Side-chain substitutions in a helical minibinder against an FHA domain-containing protein

The target is an FHA domain-containing protein from Candidatus Melainabacteria bacterium, possibly a single domain of it, with the sequence: MPNSQVYLVLSETNEMFAITCPATIGSDRKSDVVLEHPYPEPIQVSITEADGKYQAKIEQGSFKAKSKIGIFPITVWTTINGKPLKSDMPLEEGDCLKIGENIYWFTLNAHDPPV

The starting design is an 83-residue minibinder with the sequence: VRALVRLWARLDNLRYELESFMEYLEEQIKKNKGNRRLVRILKRLYRIASRMARIVKRIAKRVLRLTMRLRREFARAGLSPSN

The predicted pose of the binder on its target:
């Protein structure tokens, strides 16, 4: 079977996480990729594959979450290419998945060079 | 690219902070609707923050698109057989 793994590249470190769909990214330590920066609430994002197409959706939590730290609440977002992940959204080569302060590049290429 | 992602993230965070400030202003306007002078000031601040958030959002979108394009170009160059 050819290698069908997909990869998330953490933008700040270029660390590459190899995952096999269906996969989870989230605050729970049992997630396939565990967030390095906290989200204001529990969050779990799934990446699924059908017919060679990939999709992401929030399984637990919200695309818009309020932090109660500081003078007033600050809202953080979960987005693909800057668009809020409100429902099941396509995920394609080179897309930017942002989960609060965690920023990943989605790639199908194990040789994606760090930049 | 890393520098551009950092810039985009800072712009995106600034946008969210402005939007949070706008929500705070909306609540203060409701709490203080009997004080017409204060409400006028709060509404002016809201309009300024709204304009800033819109501008920052547009800039952030353009920076992200540039970053994605640049990343694709480096990936293609890394596949060259030279060197």
């Amino acid at each position: 079977m050819p290698n069908s793994q997909v990869y998330l590249v953490l933008s700040e470190t270029n660390e590459m996480f190899a995952i096999t769909c269906p996969a989870t990214i989230g605050s729970d330590r049992k997630s396939d990729v565990v967030l390095e920066h906290p989200y204001p609430e529990p969050i779990q994002v799934s990446i699924t594959e059908a017919d060679g197409k990939y999709q992401a959706k929030i399984e637990q939590g919200s695309f818009k979450a309020k932090s109660k730290i500081g003078i007033f609440p600050i809202t953080v977002w979960t987005t693909i290419n800057g668009k809020p992940l409100k429902s099941d959204m396509p995920l394609e080569e080179g897309d930017c998945l942002k989960i609060g302060e965690n920023i990943y590049w989605f790639t199908l290429n194990a040789h994606d060079p760090p930049v | 690219v890393r520098a551009l992602v950092r810039l985009w993230a800072r712009l995106d965070n600034l946008r969210y902070e402005l939007e949070s400030f706008m929500e705070y202003l909306e609540e203060q306007i409701k709490k203080n609707k009997g004080n017409r002078r204060l409400v006028r000031i709060l509404k002016r601040l809201y309009r300024i923050a709204s304009r800033m958030a819109r501008i920052v959002k547009r800039i952030a979108k353009r920076v992200l698109r540039l970053t994605m394009r640049l990343r694709r170009e480096f990936a293609r160059a890394g596949l060259s057989p030279s060197n």

The site is built largely from strands of the target. One part comprises C96, K98, I103 and W105, with N81 and D95 nearby, and another runs from F72 to W77. In the starting design, the first helix places V5 and W8 on the former, pairs D12 with target K98, and continues along the latter with Y16, S20 and F21. The second helix gathers L64, T67, M68 and R71 around target W105.

All structures and effects on binding described here are computed predictions, and none has been measured. Each variant is built from and compared with the best design so far, called the reference. Substitutions always refer to the binder.

The first variant is V5R+A75R. V5, in the first helix, rests on target I103 and W105, while A75, in the second, only grazes target P113. The variant ranks lower, and no reliable binding pose emerges. A long, charged arginine is probably a poor replacement for a small valine on a hydrophobic surface, although A75R may also contribute.

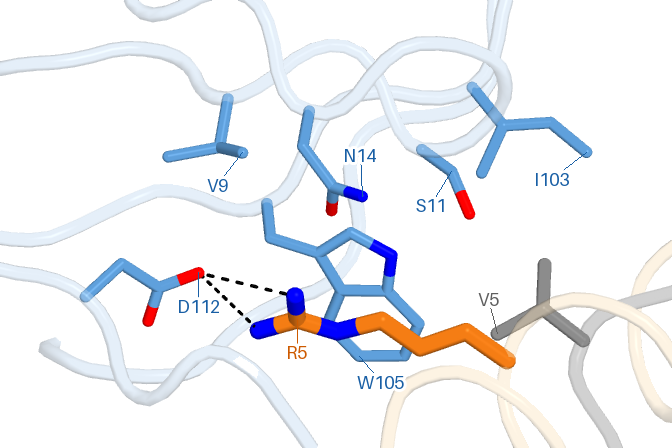
Close-up of V5R near target I103 and W105, with the old side chain in gray, the new one in orange and target residues in blue. Throughout, dashed lines are the polar contacts of just the one model drawn; a bond that most other predictions lack is treated as absent in the text.

In M68K+S82N, the methionine of the second helix lies against target N81 and W105, and the serine, in the C-terminal tail, has no lasting partner. Predicted binding is improved, and this variant becomes the reference. K68 stays against W105 while forming a hydrogen bond to target N81 and a salt bridge with target D95. Lysine seems suited to this spot because its aliphatic stem can cover the ring and its charged tip can reach the polar residues beside it. However, N82 also makes a hydrogen bond to target N14, and binder R15 gains one to the backbone of target G82, so the improvement cannot be assigned to either substitution alone.

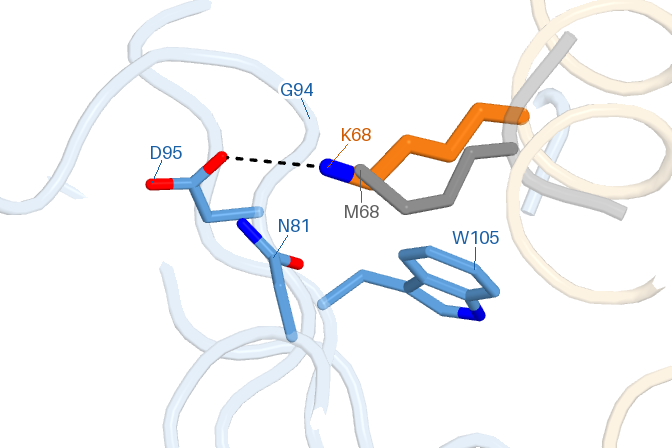
Close-up of M68K with target N81, G94, D95 and W105.

K68L exchanges that lysine, with its contacts to target N81, D95 and W105, for a branched hydrocarbon. The substitution is predicted to impair binding severely. Leucine still lies against N81 and W105, but the hydrogen bond and salt bridge disappear, as does the bond from binder R15 to target G82. Since nothing else is substituted, the result suggests that position 68 needs polar interactions as well as packing.

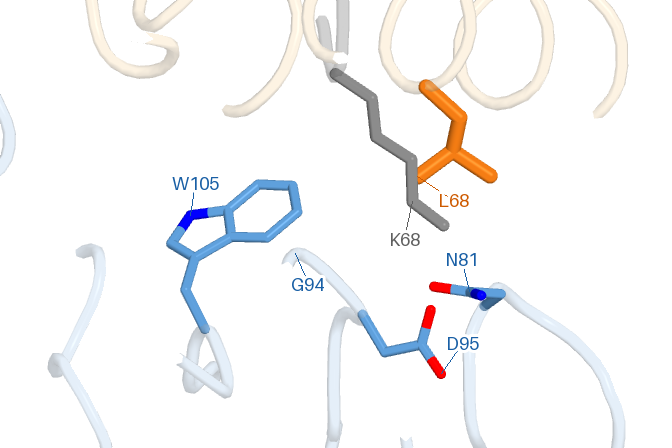
Close-up of K68L with target N81, D95 and W105.

K68Y places an aromatic ring with a hydroxyl group at the same position between target N81, D95 and W105. It ranks far lower, and the complex cannot be modelled with confidence. Tyrosine can donate a hydrogen bond, but it presumably lacks both the charge to pair with D95 and the flexibility to fit as lysine does.

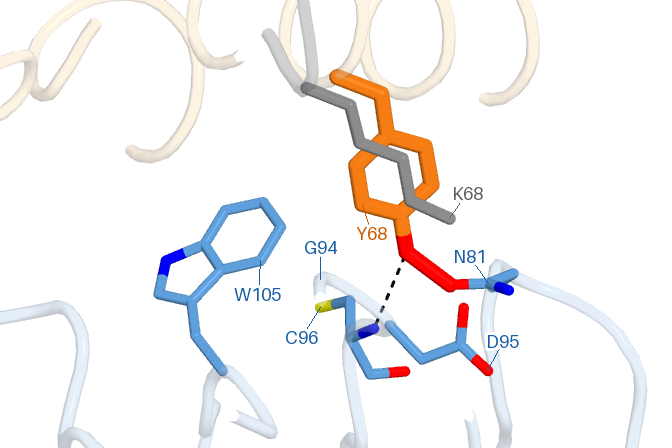
Close-up of K68Y with target N81, D95, C96 and W105.

One helical turn further on, R71 lies on target W105 and forms a salt bridge with target D112. With R71E, predicted binding is sharply reduced and no dependable pose remains. Glutamate is shorter and would bring a negative charge close to D112, so lost coverage of the tryptophan and electrostatic repulsion are both plausible causes.

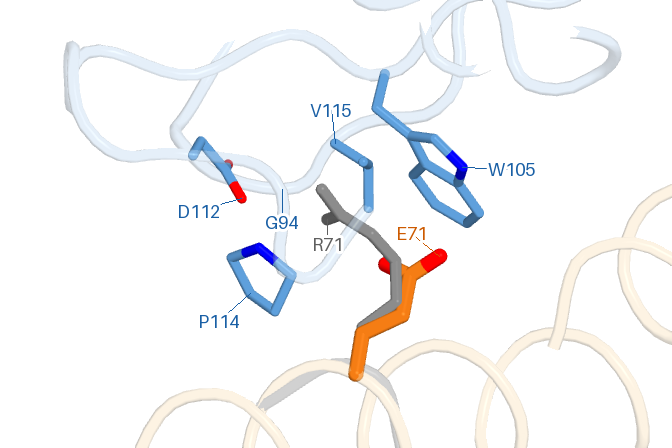
Close-up of R71E, laid onto the reference pose, with target W105 and D112.

R2H+K68H introduces a histidine in each helix. R2 donates a hydrogen bond to the backbone of target E12, and K68 holds its contacts with target N81, D95 and W105. The pair ranks far lower and yields no trustworthy pose. Histidine is shorter than either residue and mostly neutral at physiological pH. The earlier substitutions at position 68 make K68H a likely cause, but the effect of R2H is not separated from it.

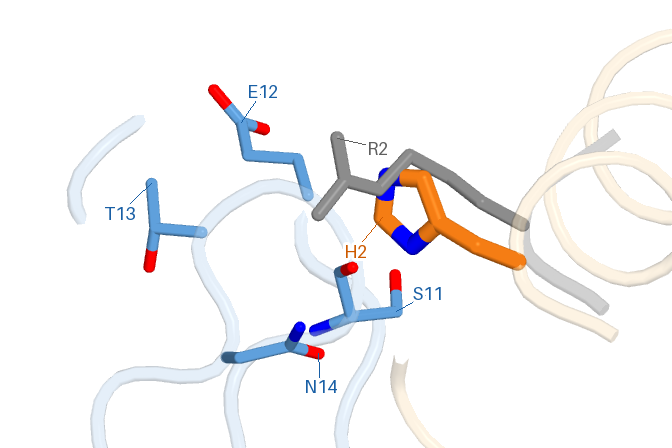
Close-up of R2H with target S11, E12, T13 and N14.

Y16N lies in the middle of the first helix, where the tyrosine leans on target W77 and P84 and forms a hydrogen bond to the backbone of target G82. This substitution is predicted to improve binding and is carried forward in the new reference. The asparagine bonds instead to the backbone of target T75, and binder S20 now sits against target F72, although binder R15 loses its bond to G82. A short amide can satisfy exposed backbone groups on a strand, and removing the bulky ring may let the helix settle more closely along it.

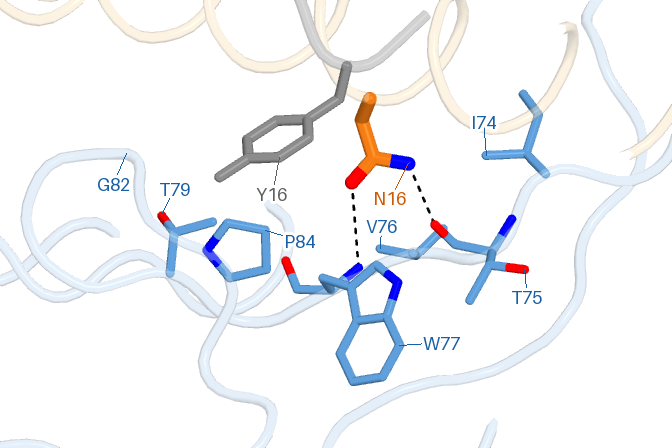
Close-up of Y16N with target T75, W77, G82 and P84.

K68Y+R71H alters both basic residues beside target W105. In the current reference, K68 still engages target N81, D95 and W105, whereas R71 contacts the tryptophan without a steady salt bridge. Predicted binding is greatly reduced. Y68 meets only target G94, and H71 merely brushes target D112 and V115, so neither covers W105. Tyrosine was already unfavorable at position 68 by itself, and the histidine evidently does not compensate.

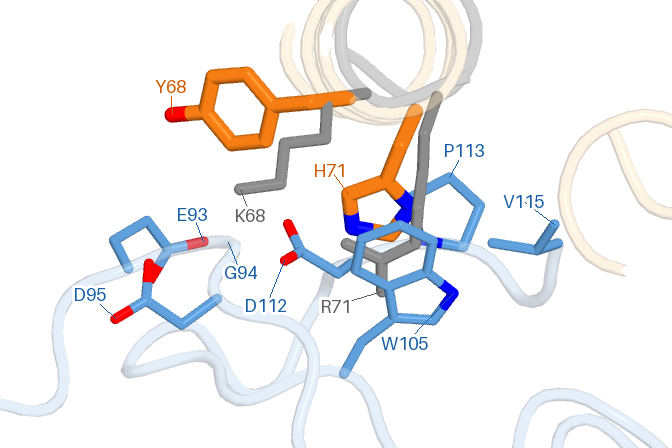
Close-up of K68Y+R71H with target G94, D95, W105, D112 and V115.

K68R+R71K swaps the same two residues, preserving the positive charge that faces target D95 and the long side chains over target W105. The variant ranks far lower. Both new residues still touch W105, and R68 keeps the salt bridge, but its hydrogen bond goes to the backbone of target G94 in place of N81. Binder E17 also loses contact with target I74. These modest shifts do not readily explain so large an effect. Side-chain geometry may matter as well as charge, though it is unclear at which position.

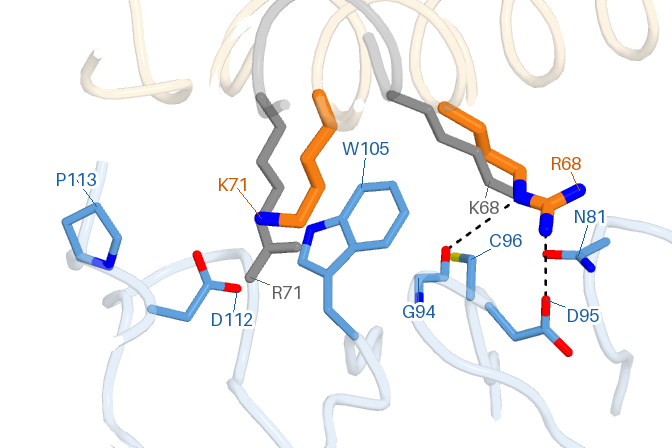
Close-up of K68R+R71K with target N81, G94, D95 and W105.

In R2E+S20V, the arginine is the one bonded to the backbone of target E12, and the serine nestles against target F72 and I74 while bonding to the backbone of T75. Together the substitutions are predicted to impair binding greatly. E2 hardly reaches target S11 and E12, and V20 lies on target W77, with neither hydrogen bond retained. Binder W8, E17 and F21 lose their contacts with target I103, I74 and F72, respectively, and new contacts by binder R15, N16 and N82 do not make up for this. The first helix appears to shift, perhaps because valine has no hydroxyl to anchor it or because E2 is repelled by target E12.

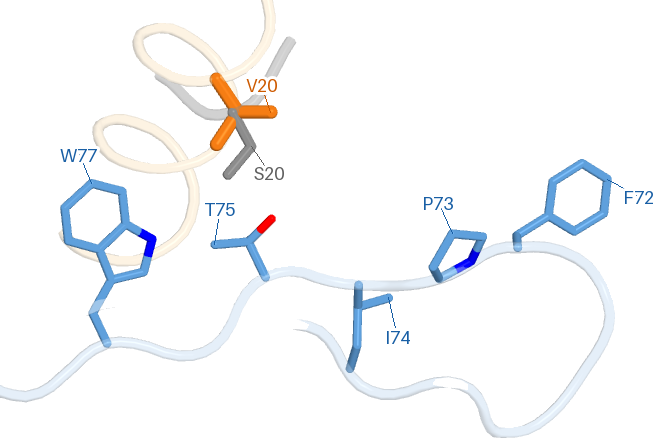
Close-up of S20V with target F72, I74, T75 and W77.

E23K+P81L involves a glutamate that now only skims target K64 and T75, and a tail proline with no regular contact. Predicted binding is essentially unchanged, and the reference is kept. Neither new residue finds a stable partner. E23 formed salt bridges with target K64 and K66 in the starting design, but the tolerance of a charge reversal suggests that it contributes little at this stage.

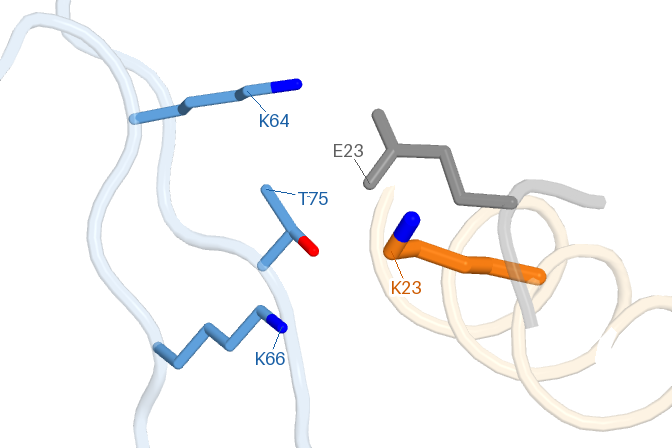
Close-up of E23K with target K64, K66 and T75.

S80R+N82R changes two tail residues that have only glancing contact with target V115 and N14, respectively. It ranks about level with the reference and is not adopted. Neither arginine engages the target consistently, and binder E17 loses its contact with target I74. The tail therefore seems to add little in this design, which indirectly points to M68K as the more important part of the earlier M68K+S82N pair.

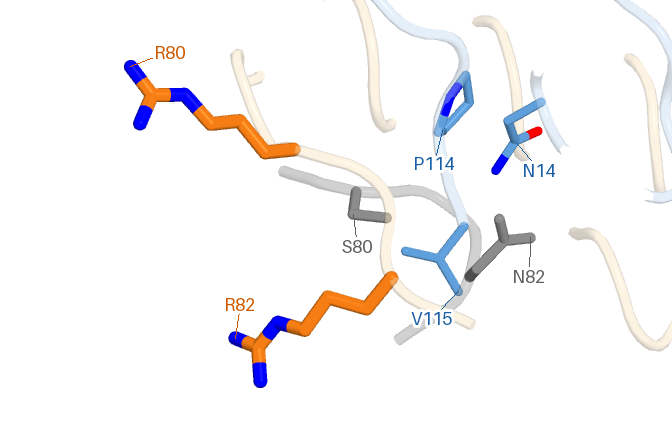
Close-up of S80R+N82R with target N14, P114 and V115.

Y24W enlarges an aromatic residue of the first helix that rests on target I71 and F72. Predicted binding is reduced. The tryptophan keeps F72 but not I71, and the contact between binder E17 and target I74 is again absent. The larger ring probably fits this loop less well, so added hydrophobic area does not become added contact.

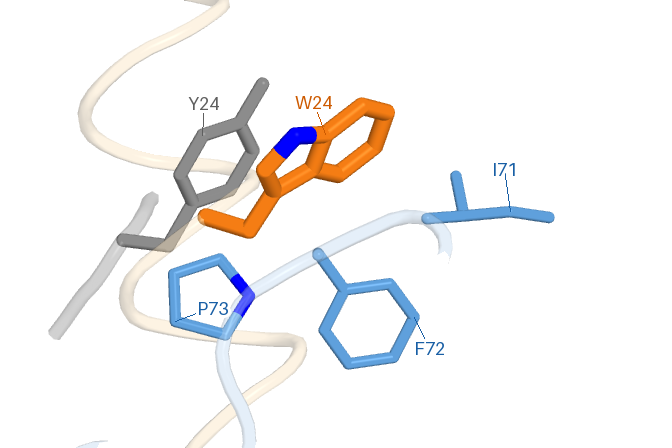
Close-up of Y24W with target I71, F72 and P73.

W8V+N13K changes the residues on either side of target K98. W8 covers target C96, K98 and I103, and N13 accepts a hydrogen bond from K98. The variant ranks far lower, with no credible pose. Valine would leave much of that surface uncovered, and lysine would replace a hydrogen-bond acceptor with a like charge next to K98. Either could account for the result.

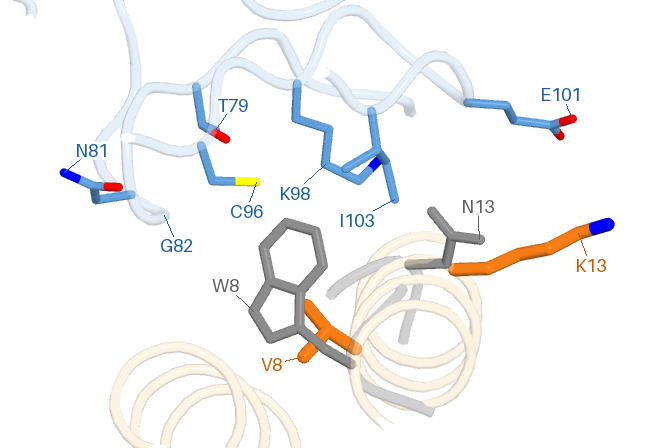
Close-up of W8V+N13K with target C96, K98 and I103.

In E17D+F21M, the glutamate lies against target I74 and the phenylalanine against target F72. The pair is predicted to improve binding, and both substitutions enter the reference. D17 only lightly touches F72 and I74, M21 maintains the contact with F72, and binder Y24 gains one with target P73. A shorter acid and a flexible methionine may let this end of the helix fit more snugly, but the contact changes are small and the two effects are not separated.

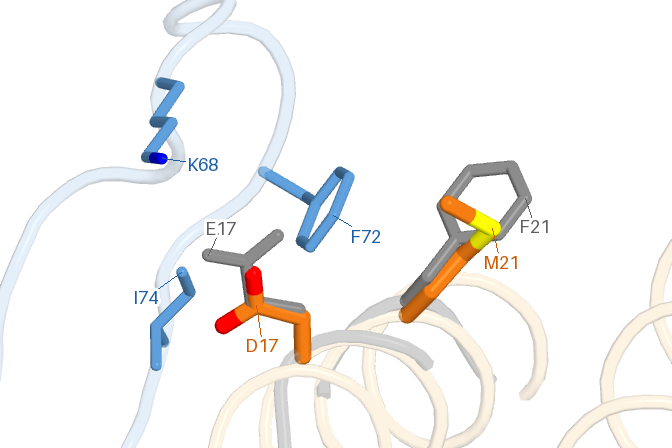
Close-up of E17D+F21M with target K68, F72 and I74.

R15E+R71D replaces two arginines with acids. In this reference, R15 once more bonds to the backbone of target G82, and R71 lies on target W105. Predicted binding is drastically reduced, and the binder has no well-defined pose. Glutamate cannot donate a hydrogen bond to a backbone carbonyl, and aspartate is probably too short to cover the tryptophan. The result agrees with that of R71E, although it does not establish a separate cost for R15E.

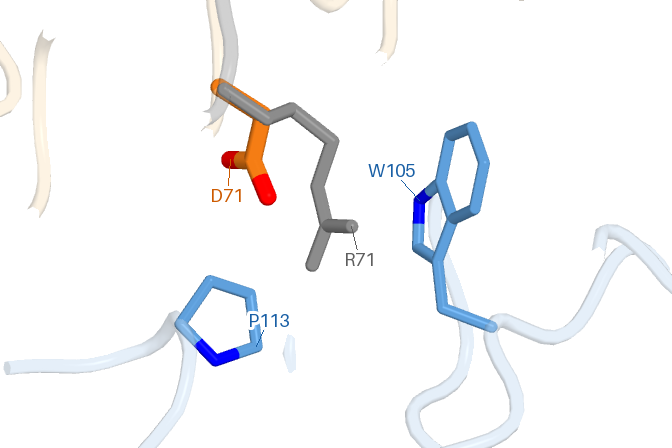
Close-up of R71D, laid onto the reference pose, with target W105 and P113.

The best design overall carries Y16N+E17D+F21M+M68K+S82N. It ranks far higher than the starting design, and its interface is predicted with confidence. Its sequence is: VRALVRLWARLDNLRNDLESMMEYLEEQIKKNKGNRRLVRILKRLYRIASRMARIVKRIAKRVLRLTKRLRREFARAGLSPNN

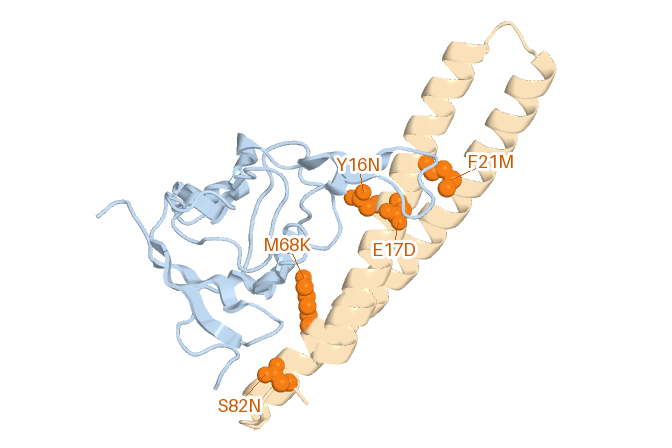
The final complex, with the target in pale blue, the binder in pale orange and the side chains that differ from the start as orange spheres.

The predictions favor a binder that covers the target's C96, I103 and W105 surface and makes polar contacts around its rim. Binder V5, W8, L64 and T67 provide the cover, although the first two were changed only in pairs and the last two were never varied. The clearest preferences are for lysine at position 68, reaching target N81 and D95 from beside W105, and arginine at position 71, lying on the same ring. Target K98 is met by an acid and an amide at binder positions 12 and 13, and arginines at positions 2 and 15 bond to the target backbone.

Along target F72 to W77, the predictions favor small polar residues that bond to the backbone, namely binder N16 and S20, followed by methionine and tyrosine at positions 21 and 24 over F72. Position 23 and the tail appear tolerant. The changes to avoid are an uncharged residue at position 68, an acid at 71, a large ring at 16 and tryptophan at 24. Even a charge-preserving exchange of K68 and R71 is predicted to weaken binding substantially.